The target is bacterial 6-O-methylguanine DNA methyltransferase.

Target sequence: MKTFSDKVRDIVRKIPKGKTMTYKAVAAKAGNPKAARAVGAIMRTNYDPSIPCHRVIASDGSMRGYVRPRRRPAQQ

Starting minibinder sequence: PSELEKLVDSLLNENYERVKRKGVTVSSEQKEILKRFLYAPGKSMKEDSGLYESEAALIRAFKDFVRIKVEAMAALN

Here is the predicted structure of the unmutated complex.
Amino acid sequence: MKTFSDKVRDIVRKIPKGKTMTYKAVAAKAGNPKAARAVGAIMRTNYDPSIPCHRVIASDGSMRGYVRPRRRPAQQ
Amino acid sequence: PSELEKLVDSLLNENYERVKRKGVTVSSEQKEILKRFLYAPGKSMKEDSGLYESEAALIRAFKDFVRIKVEAMAALN
Repeated sequence: MKTFSDKVRDIVRKIPKGKTMTYKAVAAKAGNPKAARAVGAIMRTNYDPSIPCHRVIASDGSMRGYVRPRRRPAQQ
Repeated sequence: PSELEKLVDSLLNENYERVKRKGVTVSSEQKEILKRFLYAPGKSMKEDSGLYESEAALIRAFKDFVRIKVEAMAALN
């Protein structure tokens, strides 16, 4: 039986070169669409070089979804 | 060492000093894990360079990535 973390790692491992997925999209594909922050934590603590963590991004294109940022002024 | 390896080593050392100033020492074994790990996404990010607005944006993203990984490793101590 695969855990949520195993499903997340499997999904991310398959993201092709030149492509990305959002934390939300990975969470949904792994079976829990509300678990985007958990995906971020899994990526933040991943040290398996076969998993392209950098291809998982926030919806604004940043890596800040790994860590919960303090509130910031709106830019858009 | 390659330009990528020089960049990784430089960024790792900067972050080891940064966390050390906060009172956390990353062990030699942990440093080896980080080094081996970061060469892979370094290569992948170079191959994915078209995803970034510019080389400066790519470098900024990679610096954030290294910082996050060192901080996560240090937190295990």

None of these binders has been made or tested, so every structure and every effect on binding is a prediction.

## Design 1: Glu55Pro

Q: The binder's Glu55, in helix 3, has no steady contact with the target. Is Glu55Pro harmful or helpful?

A: Helpful, the prediction says. Pro55 makes no steady contact either, so the benefit may be indirect: proline restricts the backbone and often suits the start of a helix. This design becomes the parent, the base for further replacements.

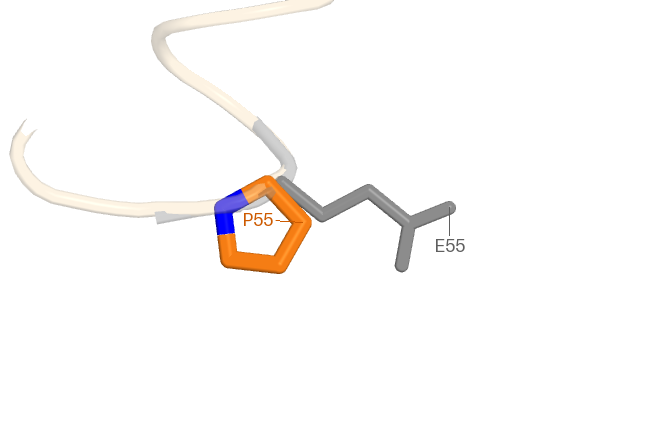
Glu55Pro, with the old side chain gray and the new one orange; target residues, otherwise blue, are too distant to appear. Throughout, dashed lines are the polar contacts of just the one model drawn; the discussion ignores those that don't recur across predictions.

## Design 2: Tyr52Arg/Ile68Met

Q: The binder's loop residue Tyr52 has no lasting target contact, while Ile68 in helix 3 rests against the target's Arg44. What happens to binding with Tyr52Arg/Ile68Met?

A: Predicted binding deteriorates sharply, and the parent stays. No reliable bound arrangement emerges. Flexible methionine may support Arg44 less well than branched isoleucine, but losing the loop's aromatic ring could matter as much.

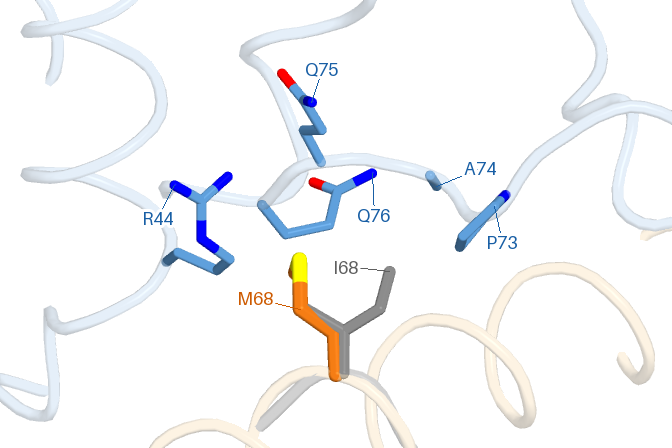
Ile68Met, overlaid on the parent's pose near the target's Arg44 and Pro73 to Gln76.

## Design 3: Leu51His/Lys69Ala

Q: The binder's Leu51, in helix 2, touches the target's Gly18 and Thr20. Lys69, in helix 3, hydrogen-bonds to the target backbone at Met43, Arg44 and Asn46 and also engages Tyr47. Is Leu51His/Lys69Ala an upgrade or a downgrade?

A: A large predicted downgrade, so both are dropped. The binder cannot be placed with confidence. Alanine has no way to make lysine's side-chain hydrogen bonds, a likely cost, though His51 may contribute.

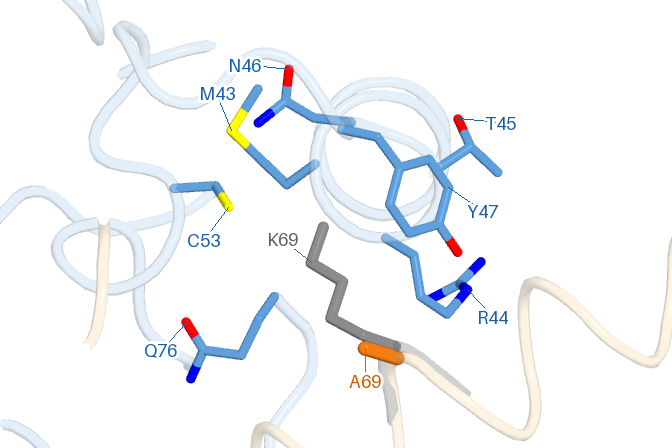
Lys69Ala, overlaid on the parent's pose beside the target's Met43, Arg44, Asn46 and Tyr47.

## Design 4: Phe37Arg/Ala72Phe

Q: Phe37 in the binder's helix 2 lies against the target's Tyr47, Asp48 and Pro49, and Ala72 in helix 3 meets the target's Arg44. Is Phe37Arg/Ala72Phe harmful or helpful?

A: Very harmful, as modelled, and the parent stands. There is no dependable complex to inspect. Arginine may suit the ring's packing site poorly, phenylalanine may crowd the space alanine occupied, or both.

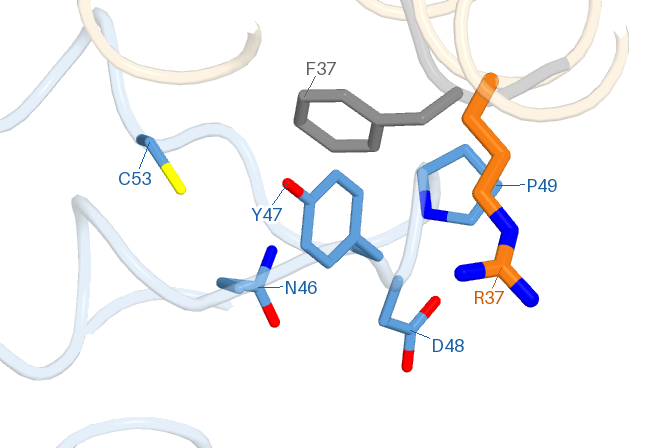
Phe37Arg with the target's Asn46, Tyr47, Asp48, Pro49 and Cys53.

## Design 5: Asp64Leu

Q: Asp64, in the binder's helix 3, makes no consistent target contact. What happens when the binder carries Asp64Leu?

A: Binding is expected to deteriorate greatly, so Asp64 stays. The binder finds no convincing position on the target. The contacts don't explain this, though the aspartate might help maintain the binder's own fold.

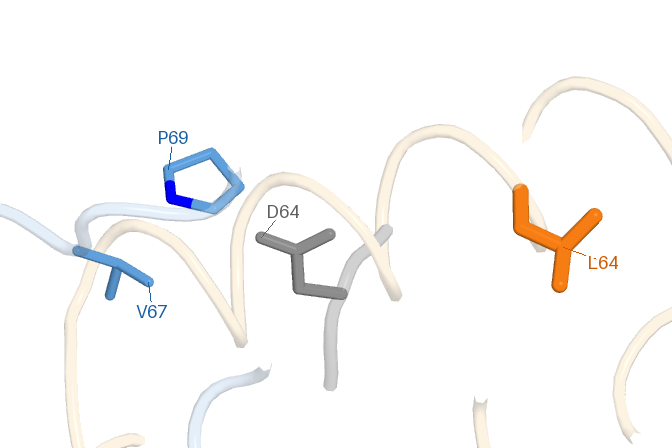
Asp64Leu, overlaid on the parent's pose near the target's Val67 and Pro69.

## Design 6: Leu51Lys/Ala56Asp

Q: The binder's Leu51 leans on the target's Gly18 and Thr20, while Ala56 in helix 3 has no regular target partner. Is Leu51Lys/Ala56Asp an upgrade or a downgrade?

A: A predicted downgrade, and neither is kept. Lys51 hydrogen-bonds to the backbone of Gly18. The binder's Glu47 gains a salt bridge to the target's Lys17 and its Phe37 reaches the target's Cys53, but its Ala40 leaves the target's Pro49. The new contacts may not repay the lost packing, or Asp56 may carry its own cost.

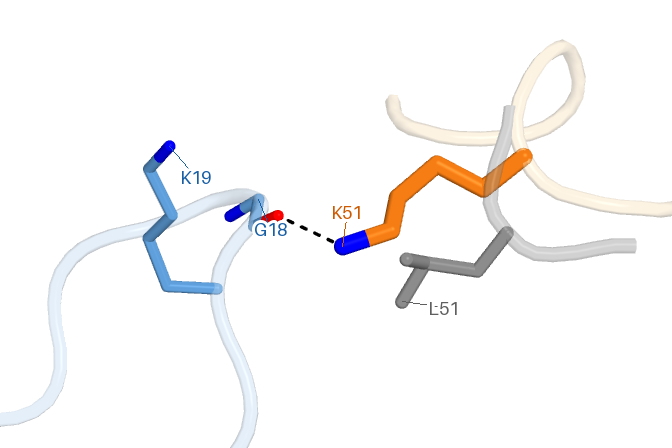
Leu51Lys beside the target's Gly18 and Lys19.

## Design 7: Phe37Asp

Q: The binder's Phe37 covers the target loop at Tyr47, Asp48 and Pro49. Is Phe37Asp alone harmful or helpful?

A: Severely harmful in the prediction, so Phe37 remains. No trustworthy complex appears. Aspartate probably offers too little nonpolar surface for this loop, and its charge may repel the target's Asp48.

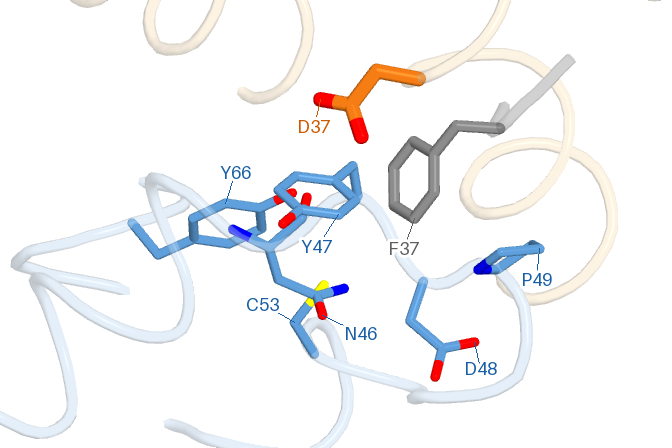
Phe37Asp with the target's Asn46 to Pro49, Cys53 and Tyr66.

## Design 8: Met45Asn/Asp48His

Q: In helix 2, the binder's Met45 touches the target's His54. The binder's Asp48 hydrogen-bonds to the target's His54 and Gly18 backbone and forms a salt bridge with its Arg55. What happens to binding with Met45Asn/Asp48His?

A: Computed binding falls steeply, and the parent is unchanged. The bound arrangement is uncertain. Histidine lacks the negative charge that pairs with Arg55, and asparagine is shorter and more polar than methionine, so either could be responsible.

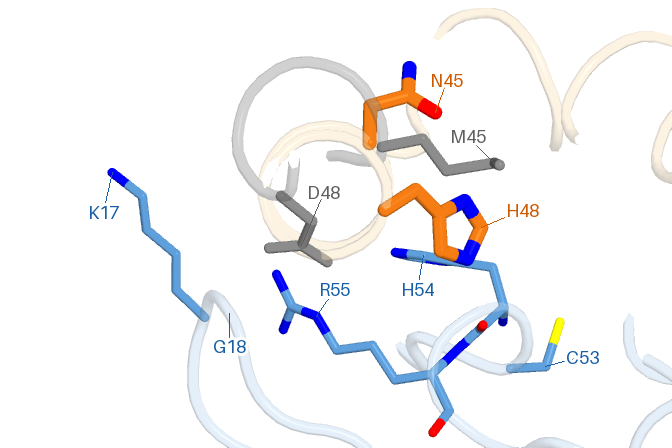
Met45Asn/Asp48His, overlaid on the parent's pose by the target's Gly18, His54 and Arg55.

## Design 9: Ser44Trp/Lys69Tyr

Q: Ser44 in the parent's helix 2 hydrogen-bonds to the target's His54 and Arg55, while Lys69 holds the target backbone at Met43, Arg44 and Asn46. Is Ser44Trp/Lys69Tyr an upgrade or a downgrade?

A: A downgrade, by prediction, and it is set aside. Trp44 lies against the target's Pro52 and His54. Tyr69 keeps only the hydrogen bond to Met43 and touches the target's Arg44 and Tyr66. The binder's Phe65 and Ala72 lose contact with His54 and Arg44, respectively. Aromatic bulk seems a poor trade for these hydrogen bonds.

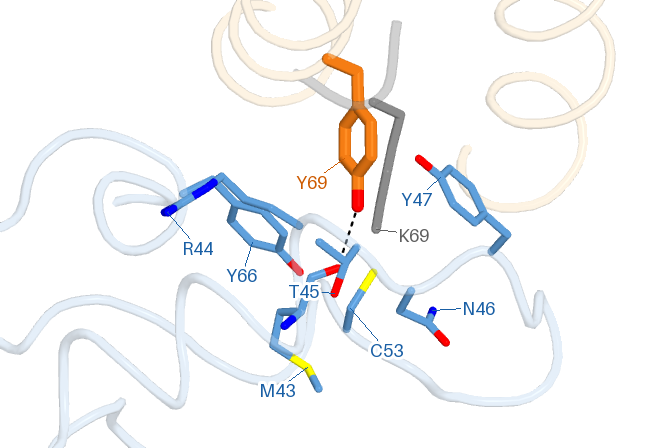
Lys69Tyr among the target's Met43, Arg44, Asn46, Tyr47 and Tyr66.

## Design 10: Ala61His/Phe65Met

Q: In the binder's helix 3, Ala61 has no steady target contact, and Phe65 sits against the target's Cys53 and His54. Is Ala61His/Phe65Met harmful or helpful?

A: Neither, apparently: predicted binding is about level, so the parent stays. The binder shifts, with His61 reaching the target's Met63 and Met65 retaining only His54. The binder's Asp48 also settles against His54, while its Ala72 leaves the target's Arg44. Gains and losses may cancel.

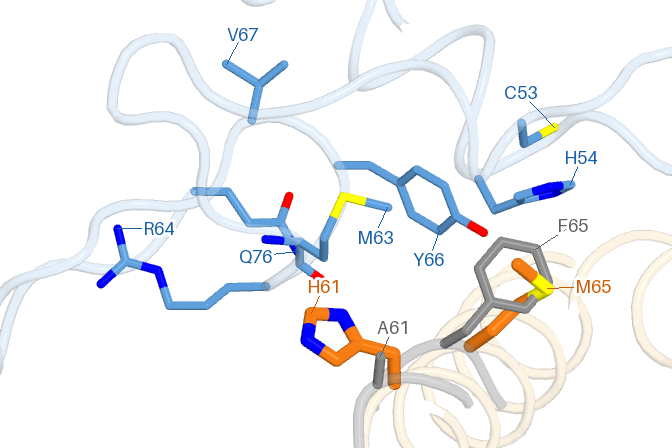
Ala61His/Phe65Met with the target's Cys53, His54, Met63 and Tyr66.

## Design 11: Glu47Lys/Leu51Met

Q: In helix 2, the binder's Glu47 only grazes the target's Lys17, while Leu51 meets the target's Gly18 and Thr20. What happens to binding with Glu47Lys/Leu51Met?

A: It is predicted to deteriorate badly, and both are discarded. No clear docking position emerges. Methionine may fit the loop less snugly than leucine, or lysine may be unfavorable at 47; this pair cannot separate the two.

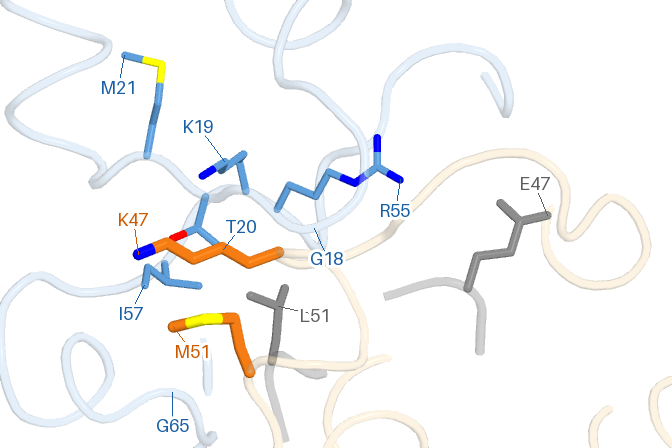
Glu47Lys/Leu51Met, overlaid on the parent's pose near the target's Gly18, Lys19, Thr20 and Arg55.

## Design 12: Lys69His

Q: The binder's Lys69 links the target backbone at Met43, Arg44 and Asn46 and lies along Tyr47. Is Lys69His alone an upgrade or a downgrade?

A: A computed downgrade, so lysine stays. His69 keeps the Met43 bond and the Tyr47 contacts and rests on Arg44, while the binder's Phe37 picks up Asn46. The hydrogen bonds to Arg44 and Asn46 disappear. A short, rigid ring probably cannot serve several backbone carbonyls as lysine's ammonium group can.

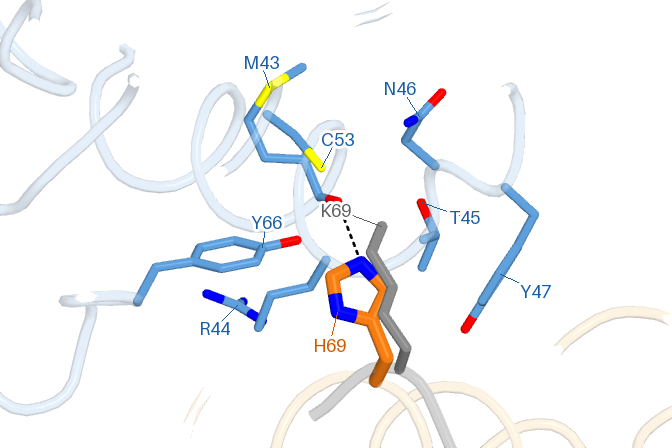
Lys69His with the target's Met43, Arg44, Asn46 and Tyr47.

## Design 13: Arg67Trp

Q: Arg67, in the binder's helix 3, has no persistent target contact. Is Arg67Trp harmful or helpful?

A: Strongly harmful, the prediction suggests, and it is not kept. The binder's placement becomes unreliable. No lost target contact accounts for that, but a bulky ring replacing a charge might disturb how the binder's helices fit together.

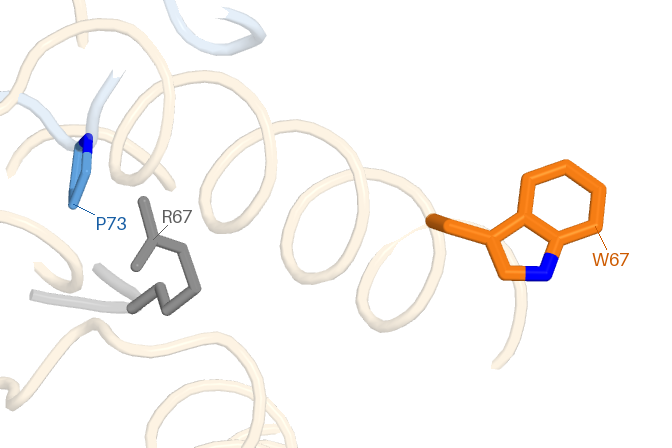
Arg67Trp, overlaid on the parent's pose near the target's Pro73.

## Design 14: Leu34Ser/Asp64Leu

Q: Leu34 in the binder's helix 2 presses on the target's Tyr47, while the binder's Asp64 has no steady target partner. What happens to binding with Leu34Ser/Asp64Leu?

A: Modelled binding is far weaker, and the parent holds. No credible complex forms. Small, polar serine may leave Tyr47 less covered, but Asp64Leu alone already causes a large predicted loss, so serine's share is unknown.

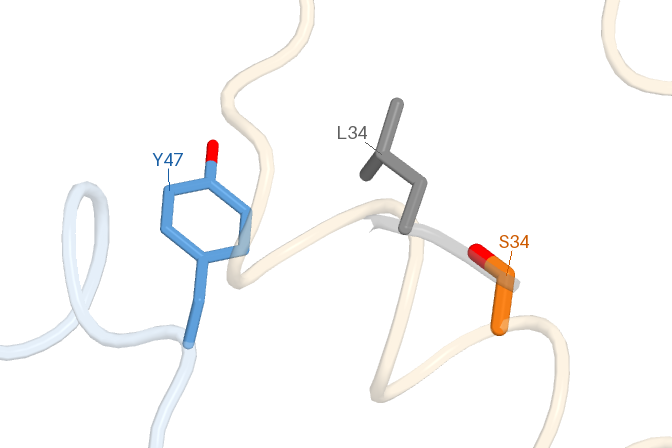
Leu34Ser, overlaid on the parent's pose beside the target's Tyr47.

## Design 15: Pro41Gln/Val66Thr

Q: Pro41 in the binder's helix 2 just brushes the target's His54, and Val66 in helix 3 has no lasting target contact. Is Pro41Gln/Val66Thr an upgrade or a downgrade?

A: A large predicted upgrade, and both join Glu55Pro in the new parent. Gln41 lightly touches the target's His54 and Tyr66, while Thr66 makes no steady contact. The binder's Asp48 now packs against His54, and its Ala72 leaves the target's Arg44.

These modest changes hardly explain the gain. Removing a proline from within helix 2 may restore a backbone hydrogen bond and steady the helix, but neither replacement is tried alone.

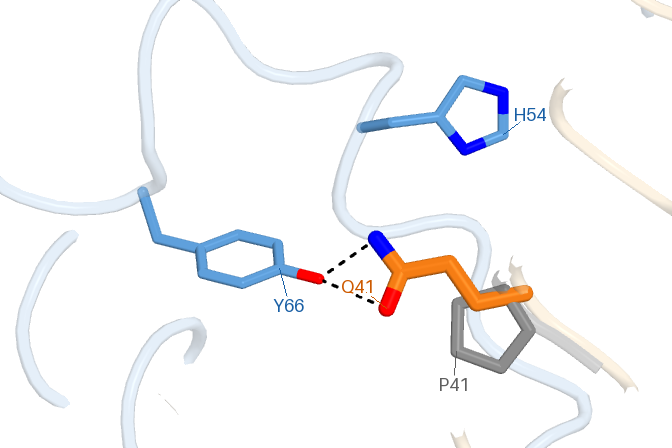
Pro41Gln with the target's His54 and Tyr66.

## Design 16: Leu38Met

Q: Leu38, in the new parent's helix 2, makes no regular target contact. Is Leu38Met harmful or helpful?

A: Neither, as computed, so Leu38 stays. Met38 also lacks a steady contact, although the binder's Gln41 gains hydrogen bonds to the target backbone at Pro49, Ile51 and Cys53. Those bonds may merely replace ones to water, leaving little net benefit.

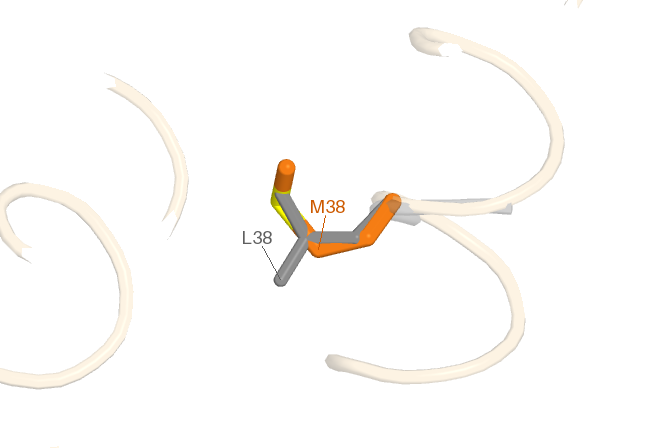
Leu38Met, with no target residue close enough to be drawn.

## Design 17: Arg36Met/Asp48Val

Q: In the binder's helix 2, Arg36 has no consistent target contact, while Asp48 ties together the target's Gly18, His54 and Arg55. What happens to binding with Arg36Met/Asp48Val?

A: Expected binding drops heavily, and neither is retained. The complex cannot be modelled with confidence. Valine's side chain offers neither hydrogen bonds nor a salt bridge, a plausible cause, though Met36 may share the blame.

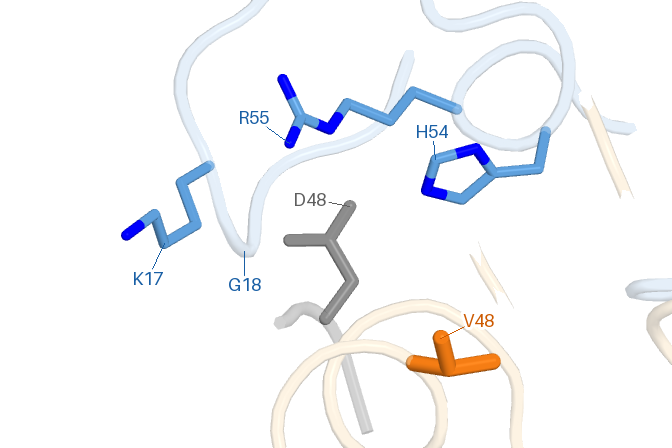
Asp48Val, overlaid on the parent's pose by the target's Lys17, Gly18, His54 and Arg55.

## Design 18: Glu47Arg

Q: The binder's Glu47 makes only glancing contact with the target's Lys17. Is Glu47Arg an upgrade or a downgrade?

A: Neither; the prediction is a sideways move, and Glu47 stays. Arg47 likewise skims Lys17, so charge here seems to matter little. That casts suspicion on Leu51Met in design 11, although both the parent and the positive residue differ.

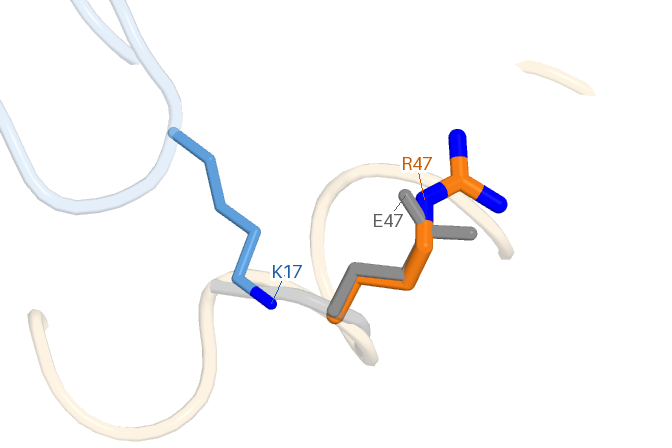
Glu47Arg beside the target's Lys17.

## Design 19: Phe37Trp/Met45Arg

Q: The binder's Phe37 rests on the target's Tyr47, Asp48 and Pro49, and its Met45 on the target's His54. Is Phe37Trp/Met45Arg harmful or helpful?

A: Harmful, by prediction, so the parent remains. On the target, Trp37 keeps Tyr47 and Asp48, adds Cys53 and a hydrogen bond to the Asn46 backbone, and loses Pro49. Arg45 still meets His54. The binder's Gln41 bonds to the target's Ile51 backbone, and its Lys69 gains packing with the target's Arg44. Despite these additions, the larger ring may fit less well, or Arg45 may bring unwelcome charge near the target's Arg55.

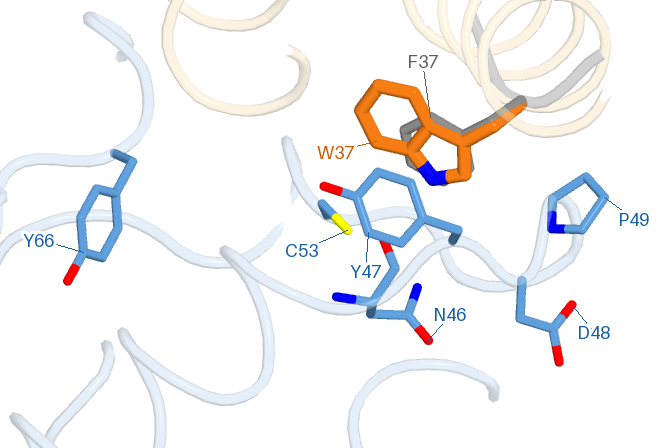
Phe37Trp with the target's Asn46 to Pro49, Cys53 and Tyr66.

## What this target wants

The best design is design 15, carrying Pro41Gln/Glu55Pro/Val66Thr, and it is predicted to bind far better than the start.

Its sequence: PSELEKLVDSLLNENYERVKRKGVTVSSEQKEILKRFLYAQGKSMKEDSGLYESPAALIRAFKDFTRIKVEAMAALN

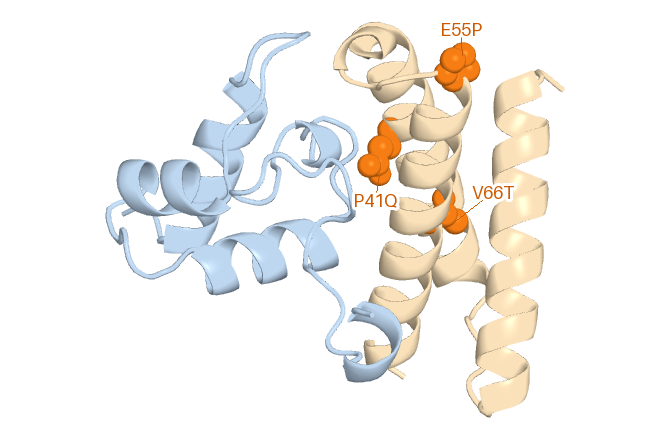
The whole final complex, with the target pale blue, the binder pale orange and the side chains that differ from the start as orange spheres.

The predictions favor nonpolar cover for the target's Tyr47 to Pro49 loop, supplied by the binder's Ile33, Leu34, Phe37, Ala40 and Met73. Elsewhere, the binder's Met45 and Phe65 flank the target's His54, its Leu51 covers the target's Gly18, Thr20 and Met63, and its Ile68 supports the target's Arg44.

They also favor two polar anchors on the binder. Position 69 wants lysine's long, charged side chain to reach the target backbone at Met43, Arg44 and Asn46. Position 48 appears to want aspartate for the target's Gly18, His54 and Arg55, although that evidence comes from paired replacements.

In the binder, the predictions argue against charge at 37, rings or alanine at 69, and hydrophobic swaps such as Asp64Leu and Arg67Trp. Every pair that replaces Leu51 also fares worse. Extra contacts alone are no guarantee of improvement: the predicted gains come from keeping the anchors and changing residues with little or no target contact, possibly by steadying the helices that present them.